Q: The target is a Sigma-70 region 4 subfamily protein from Bacillota, possibly a single domain of it.

Target sequence: MTDDILYRRYLGGDEDSLSALMERHGDKLTLYLDGCLHDLHESEDLMIEVFAYLIAKQPRIRDGGFRAYLYRSARRPTASAPRCGNTTGRAAGLGSC

Starting minibinder: QINIFKSFEKFAKFFLKRVGKGTVKLDDGGRTVEFRYESDSEESKEAIERFLTATSELKKPLEEQTGSKDLEFIFVPQ

Predicted starting complex, target first:
């Protein structure tokens, strides 16, 4: 089942689909952020904030864009330095922010 | 259409499963959320406190959906 189907199911009232999205993405997002920030606690906090926002605001996300949305949301300037996740489009090897 | 109370419960359970040392229980009256943690694990208590800080924007929606004016988070050692 794709991320987009799970998210649409969640927005329709299926909270187990939210659990599936968190199990699928939570650890990977945290490890990605840790590779950038070198601070596991801050990385966990950012991952948690991203999912808290999904629950609170239920943002519209285009089909095929769920994962990109999560990773882009975690890089928002209010929580991290502008360079973290702000490189020239390479997915891996983002340095320290 | 989503149930924010159930969403938060799922989220808290996901998080506590990762720290390995606690459970969450929500009061049906919507006034308290119990976080049970292993009493010899200060790391688990600290992790729960950070979780509550990072999810703080959910407190008001939770209070609105449950009708509670003063939602309380309780840490209970096991």
């Amino acid at each position: 089942m794709t991320d987009d189907i799970l998210y649409r199911r969640y927005l329709g009232g299926d909270e187990d689909s939210l659990s599936a999205l968190m199990e699928r993405h939570g650890d990977k997002l945290t490890l990605y952020l840790d590779g950038c920030l070198h601070d596991l606690h801050e990385s966990e906090d950012l991952m948690i904030e991203v999912f808290a926002y999904l629950i609170a605001k239920q943002p519209r996300i285009r089909d095929g864009g769920f994962r990109a949305y999560l990773y882009r949301s975690a890089r928002r300037p209010t929580a991290s330095a502008p360079r973290c996740g702000n490189t020239t489009g390479r997915a891996a090897g983002l340095g320290s922010c | 259409q989503i149930n924010i109370f159930k969403s938060f419960e799922k989220f808290a359970k996901f998080f506590l499963k990762r720290v390995g040392k606690g459970t969450v229980k929500l009061d049906d009256g919507g006034r308290t959320v119990e976080f049970r943690y292993e009493s010899d694990s200060e790391e688990s208590k600290e992790a729960i406190e950070r979780f509550l800080t990072a999810t703080s924007e959910l407190k008001k929606p939770l209070e609105e959906q449950t009708g509670s004016k003063d939602l309380e988070f309780i840490f209970v050692p096991q």

A: Every structure and binding outcome discussed here is a computational prediction, not a measurement.

Q: The first design combines G22L, L52I and A54R. The binder's Gly22 and Leu52 make no steady target contact, while its Ala54 rests against the target's Ile48. What happens?

A: Predicted binding is stronger, and this becomes the best design so far, with all three substitutions carried forward. Arg54 still meets Ile48 and adds salt bridges to the target's Asp45 and Glu49, while Leu22 and Ile52 stay off the interface. The binder's Arg18 loses its salt bridge to target Asp27. Placing a positive charge beside acidic residues probably helps, though Arg54 is not tested alone.

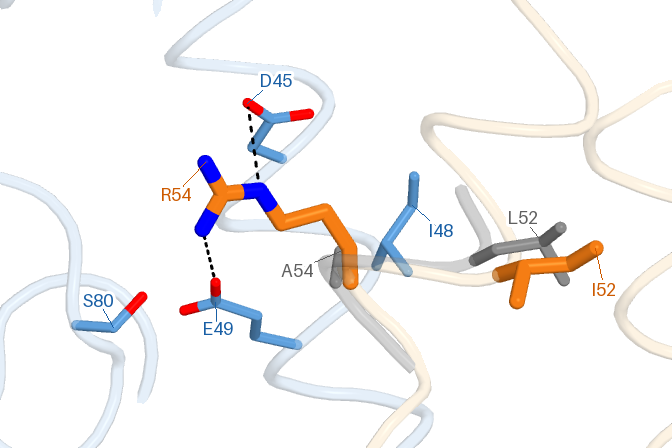
A54R and L52I with target Asp45, Ile48 and Glu49, showing old side chains in gray, new ones in orange and target residues in blue. Dashes in these pictures mark polar contacts in a single prediction; the text goes by what most predictions agree on, which may be fewer bonds.

Q: What about I4L with F11D? The binder's Ile4 touches target Ile55, and its Phe11 sits among the target's Met22, Ile48, Phe51, Ala52 and Ile55.

A: The predicted effect is strongly negative, and no reliable bound arrangement emerges. The likely cause is Asp11, since a small charged group is costly to bury and cannot fill the hydrophobic space of a phenyl ring.

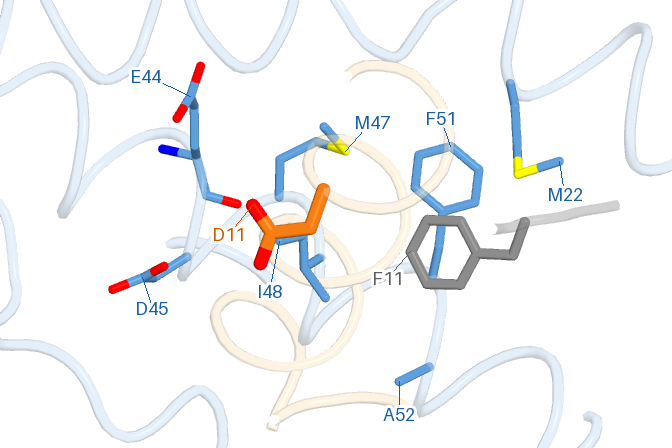
F11D laid onto the earlier pose, with target Met22, Ile48, Phe51 and Ala52.

Q: And I2P with R54A? The binder's loop residue Ile2 lies against target Tyr10, Leu11 and Gln58, while Arg54 pairs with target Asp45 and Glu49.

A: This design is predicted to bind more weakly. Pro2 keeps the same neighbors, but Ala54 reaches only Ile48. Losing the salt bridges is a plausible explanation, although proline may contribute too.

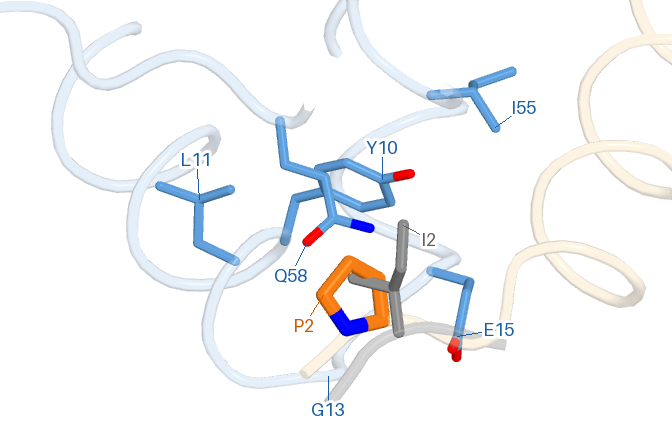
I2P with target Tyr10, Leu11 and Gln58.

Q: How do F14Y and L58F fare? The binder's Phe14 covers target Met22, Glu23, Gly26 and Met47, and its Leu58 meets target Ala52, Ile55 and Ala56.

A: Predicted binding is much weaker. Both new residues keep those neighbors, and Tyr14 even adds hydrogen bonds to Asp27 and the Met22 backbone. The binder's Glu57 loses touch with target Ala56, perhaps displaced by the bulkier Phe58, but the contacts do not explain so large a drop.

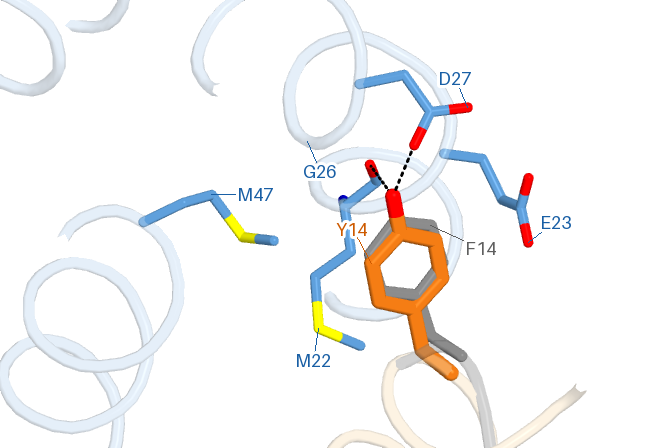
F14Y with target Met22, Glu23, Gly26, Asp27 and Met47.

Q: Next come S7F and R50Y. The binder's Ser7 hydrogen-bonds to target Tyr10 and touches Ile55. Its Arg50 hydrogen-bonds to the target's His41 backbone and forms a salt bridge with Asp45.

A: The design is predicted to bind far more weakly, with no dependable placement on the target. A phenyl ring may crowd the space serine occupies, and tyrosine lacks the charge that suits Asp45. Either could be responsible.

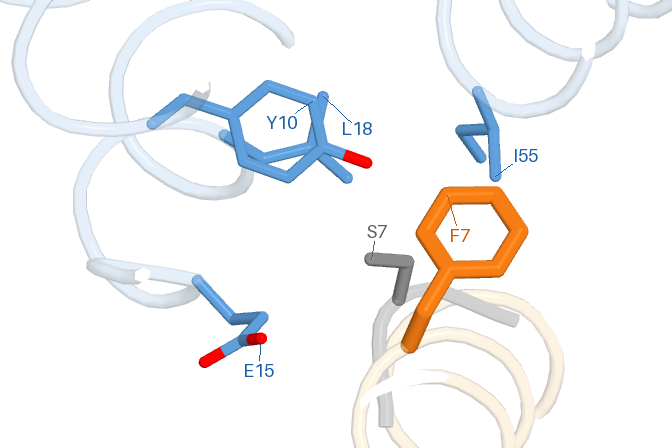
S7F laid onto the earlier pose, with target Tyr10, Glu15, Leu18 and Ile55.

Q: What follows from K6Y and T55R? The binder's Lys6 lies against target Glu15, and its Thr55 only grazes target Ile48 and Ala52.

A: There is a large negative predicted effect, and the binding geometry becomes uncertain. Tyr6 removes a positive charge near an acidic residue, while Arg55 may force a long, charged side chain toward a hydrophobic surface. Their contributions cannot be separated.

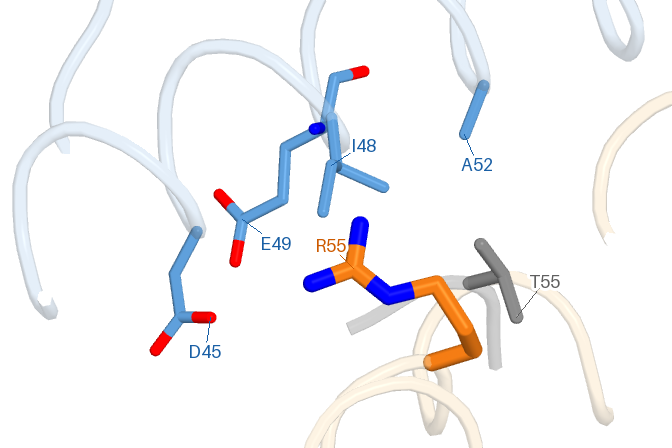
T55R with target Asp45, Ile48, Glu49 and Ala52.

Q: Suppose I2P is paired with K13E. The binder's Ile2 touches target Tyr10, Leu11 and Gln58, and its Lys13, in the first helix, has no steady target contact.

A: Predicted binding is far weaker. Pro2 again keeps its neighbors and Glu13 makes no steady contact, but the binder's Lys10 stops packing against target Glu15 and Asp16. Reversing a charge near this acidic region may be unfavorable even without direct contact, though proline is not ruled out.

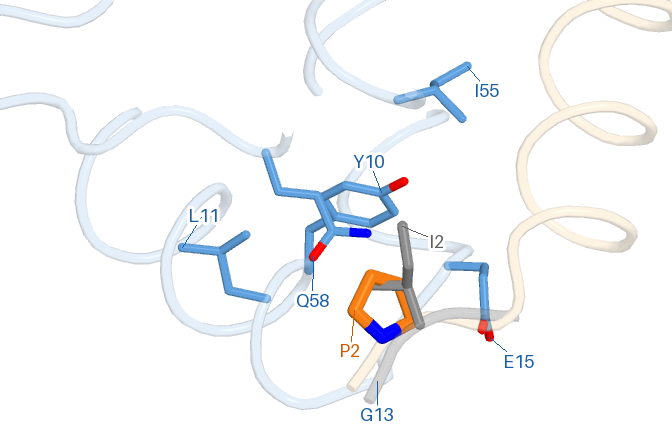
I2P with target Tyr10, Leu11, Glu15 and Gln58.

Q: What do S7M and E57Q do? The binder's Ser7 has its hydrogen bond to target Tyr10, and its Glu57, in the second helix, touches target Ala56.

A: The predicted effect is negative. Met7 spreads over the target's Tyr10, Gly13, Glu15 and Ile55 but gives up that hydrogen bond. Gln57 shifts to target Ala52 and Tyr53 and hydrogen-bonds to the Glu49 backbone. The binder's Asn3 loses its backbone hydrogen bond to Glu15, and its Phe14 leaves target Gly26 and Met47. The larger residue at position 7 may be nudging the first helix out of place.

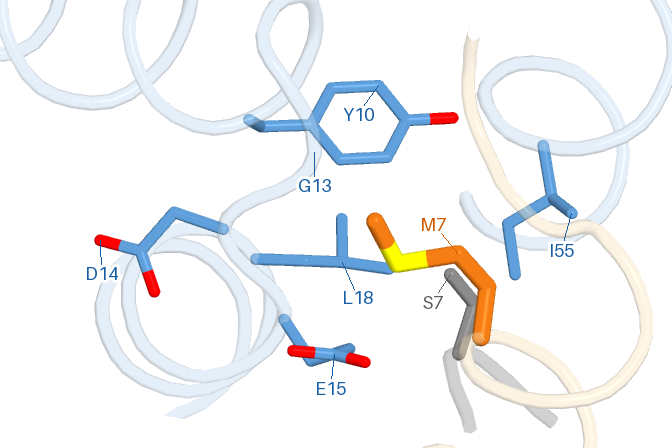
S7M with target Tyr10, Gly13, Glu15 and Ile55.

Q: And K6R with E57Y, where the binder's Lys6 touches target Glu15 and its Glu57 touches target Ala56?

A: This pair is predicted to bind much more weakly, and no convincing complex forms. Arginine preserves the charge at position 6, so the bulky Tyr57 is the likelier culprit, although that is only an inference.

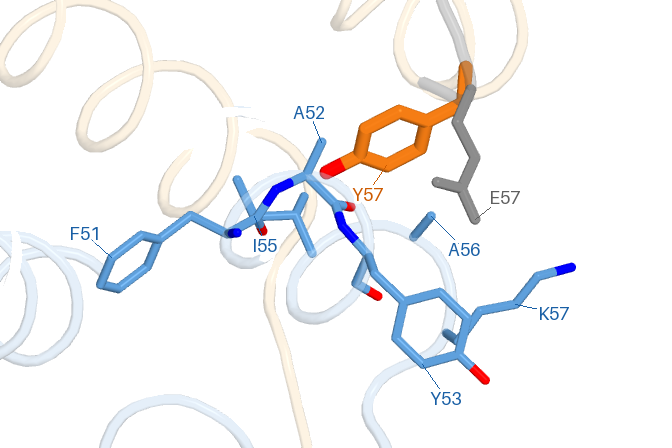
E57Y laid onto the earlier pose, with target Ala52, Tyr53 and Ala56.

Q: Consider R50F with R54M. Both binder arginines form salt bridges with target Asp45. Arg50 also meets target His41, and Arg54 meets Ile48 and Glu49.

A: Predicted binding is dramatically weaker, with no trustworthy pose. Phenylalanine and methionine offer hydrophobic surface but no charge, so the target's acidic patch probably ends up covered without suitable partners.

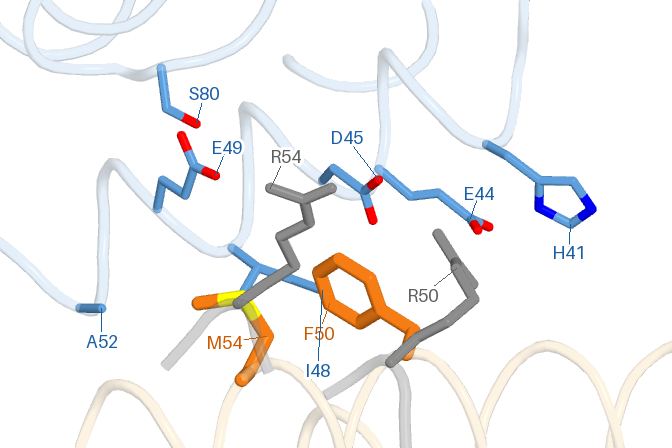
R50F and R54M laid onto the earlier pose, with target His41, Asp45, Ile48 and Glu49.

Q: What about N3D with I4L? The binder's Asn3 makes a backbone hydrogen bond to target Glu15, and its Ile4 touches target Ile55.

A: Predicted binding is essentially unchanged, and the best design so far stays as it is. Asp3 keeps the hydrogen bond, as expected when the main chain supplies it. Leu4 only brushes target Ile55 and Gln58. This tolerance also points to F11D as the problem when I4L accompanies it.

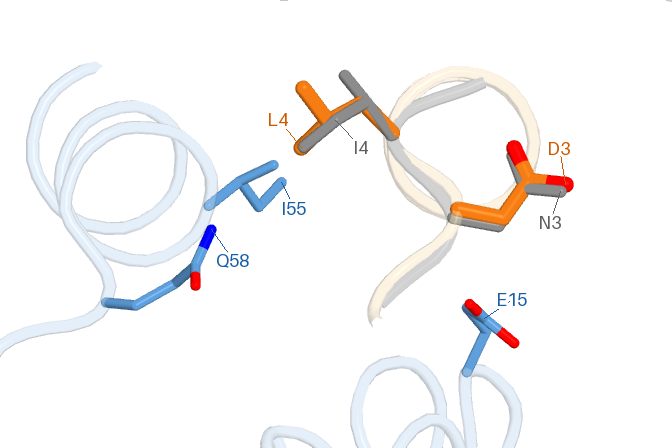
N3D and I4L with target Glu15, Ile55 and Gln58.

Q: Now take K17M, R54Q and L58Q. The binder's Lys17 forms a salt bridge with target Glu23, Arg54 pairs with target Asp45 and Glu49, and Leu58 lies on target Ala52, Ile55 and Ala56.

A: The predicted effect is heavily negative, leaving the binder without a well-defined position. These substitutions remove positive charges facing acidic residues and put a polar amide on a hydrophobic patch. Each could hurt, but none is isolated.

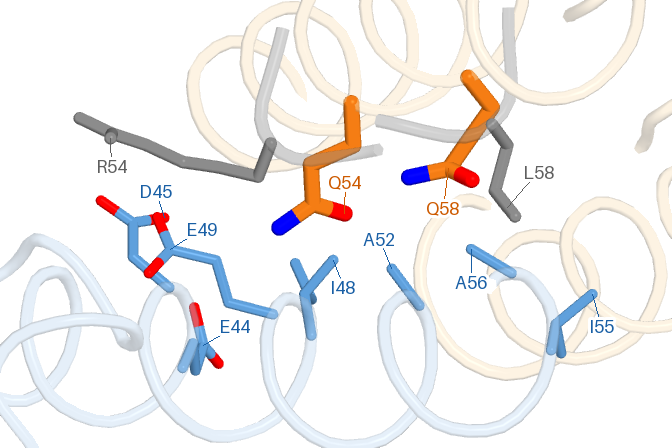
R54Q and L58Q laid onto the earlier pose, with target Asp45, Glu49, Ala52, Ile55 and Ala56.

Q: How about I2N, K6N and F14V? The binder's Ile2 meets target Tyr10, Leu11 and Gln58, Lys6 meets target Glu15, and Phe14 spans target Met22, Glu23, Gly26 and Met47.

A: The design is predicted to bind more weakly. Asn2 hydrogen-bonds to Gln58 and the Tyr10 backbone but leaves Leu11, and Asn6 still touches Glu15. Val14 meets the target's Ser19, Met22 and Glu23 without reaching Gly26 or Met47. The new hydrogen bonds may not make up for the lost hydrophobic coverage and charge.

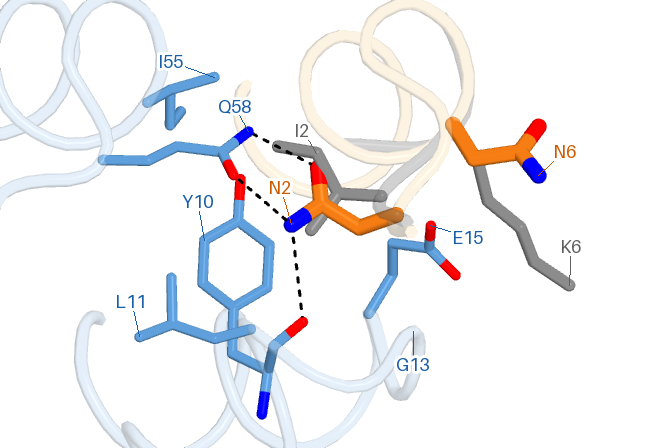
I2N and K6N with target Tyr10, Leu11, Glu15 and Gln58.

Q: What if I4L comes with E57F? The binder's Ile4 touches target Ile55, and its Glu57 touches target Ala56.

A: Predicted binding is much weaker, and the complex is no longer modelled reliably. Since I4L is tolerated alongside N3D, suspicion falls on Phe57. Together with the tyrosine variant, this suggests that aromatic rings suit position 57 poorly.

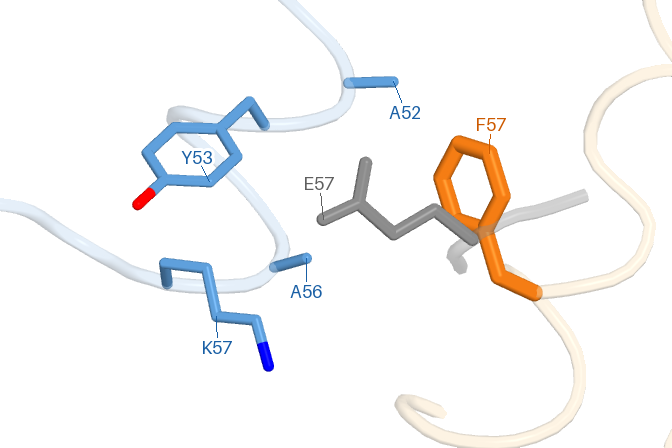
E57F laid onto the earlier pose, with target Ala52, Tyr53 and Ala56.

Q: And Q1H with T66N? The binder's Gln1 skims target Leu11, Gly12 and Gly13, while its Thr66, in the second helix, has no steady target contact.

A: The predicted effect is positive. Both substitutions are carried forward, making this the best design so far. His1 skims the same residues and Asn66 remains off the interface, so the contacts do not explain the gain.

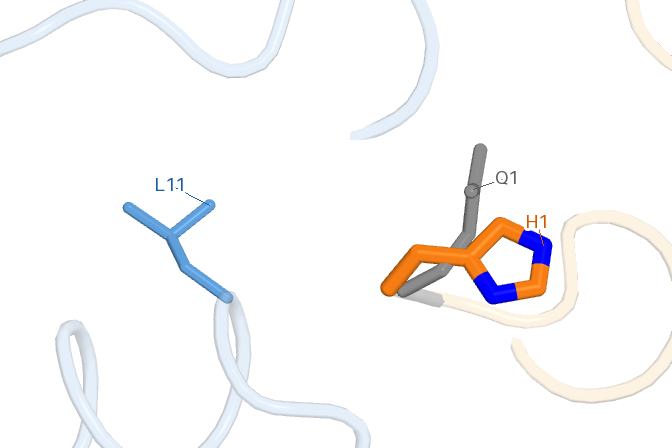
Q1H with target Leu11.

Q: From there, what do N3D and R31V do? The binder's Asn3 has its backbone hydrogen bond to target Glu15, and its Arg31, on a strand, makes no steady target contact.

A: This design is predicted to bind far more weakly. Asp3 keeps the hydrogen bond and Val31 stays off the target. The binder's Glu57 leaves target Ala52, while its Lys17, Arg18 and Arg54 gain salt bridges to target Glu23, Asp27 and Glu42, respectively. The contacts do not account for the drop. N3D is tolerated in an earlier design, so R31V may be acting through the binder's fold or overall charge.

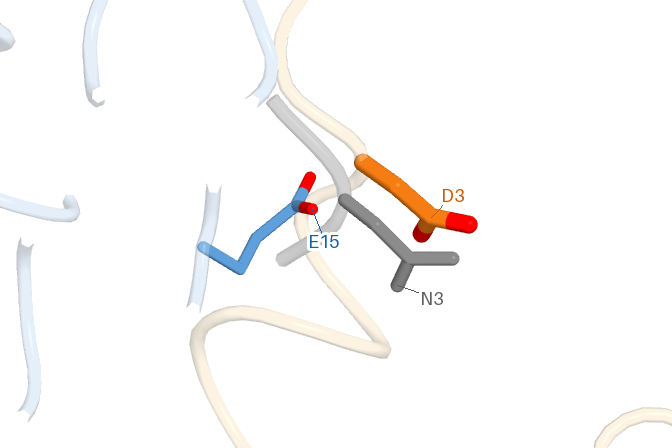
N3D with target Glu15.

Q: What about N3D, R31V and T32I together? The binder's Asn3 again starts out bonded to target Glu15, and neither Arg31 nor Thr32 steadily touches the target.

A: Predicted binding is again much weaker than for the best design so far. Asp3 retains its bond, and Val31 and Ile32 make no steady contact. The binder's Arg18 and Arg54 gain the same salt bridges, but its Phe15 leaves target Glu44 and Met47, and its Arg50 loses the hydrogen bond to target His41. Adding T32I offers no rescue, and the cause remains unclear.

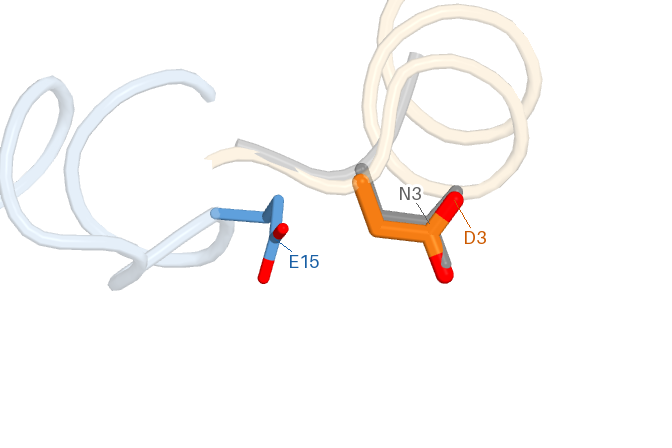
N3D beside target Glu15.

Q: Which design is best overall?

A: The one carrying Q1H, G22L, L52I, A54R and T66N. It is predicted to bind much more tightly than the starting design, with a confidently modelled interface.

Final sequence: HINIFKSFEKFAKFFLKRVGKLTVKLDDGGRTVEFRYESDSEESKEAIERFITRTSELKKPLEEQNGSKDLEFIFVPQ

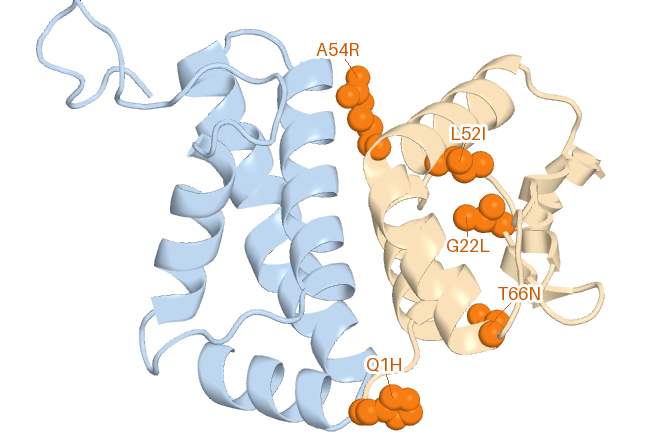
The whole final complex, with the target in pale blue, the binder in pale orange and side chains that differ from the start as orange spheres.

Q: What does this target want from a binder?

A: The predictions favor a hydrophobic center with positive charges around it. The binder's Phe11, Phe14, Phe15 and Leu58 cover the surface formed by the target's Met22, Met47, Ile48, Phe51, Ala52, Ile55 and Ala56. Arginines at binder positions 50 and 54 suit the target's Asp45 and Glu49 patch, and lysines at 6 and 10 suit its Glu15 and Asp16. Near target Tyr10, the favored design has a small hydrogen-bonding serine at position 7, a hydrophobic isoleucine at 2 and a backbone bond from position 3 to Glu15.

The predictions disfavor charged or polar groups in the hydrophobic center, loss of the arginines, bulky residues at binder positions 7 and 55, and aromatic rings at 57. Because substitutions come in combinations, these preferences are inferences. Extra hydrogen bonds or salt bridges do not guarantee stronger predicted binding, and positions off the interface, such as 13 and 31, may still matter.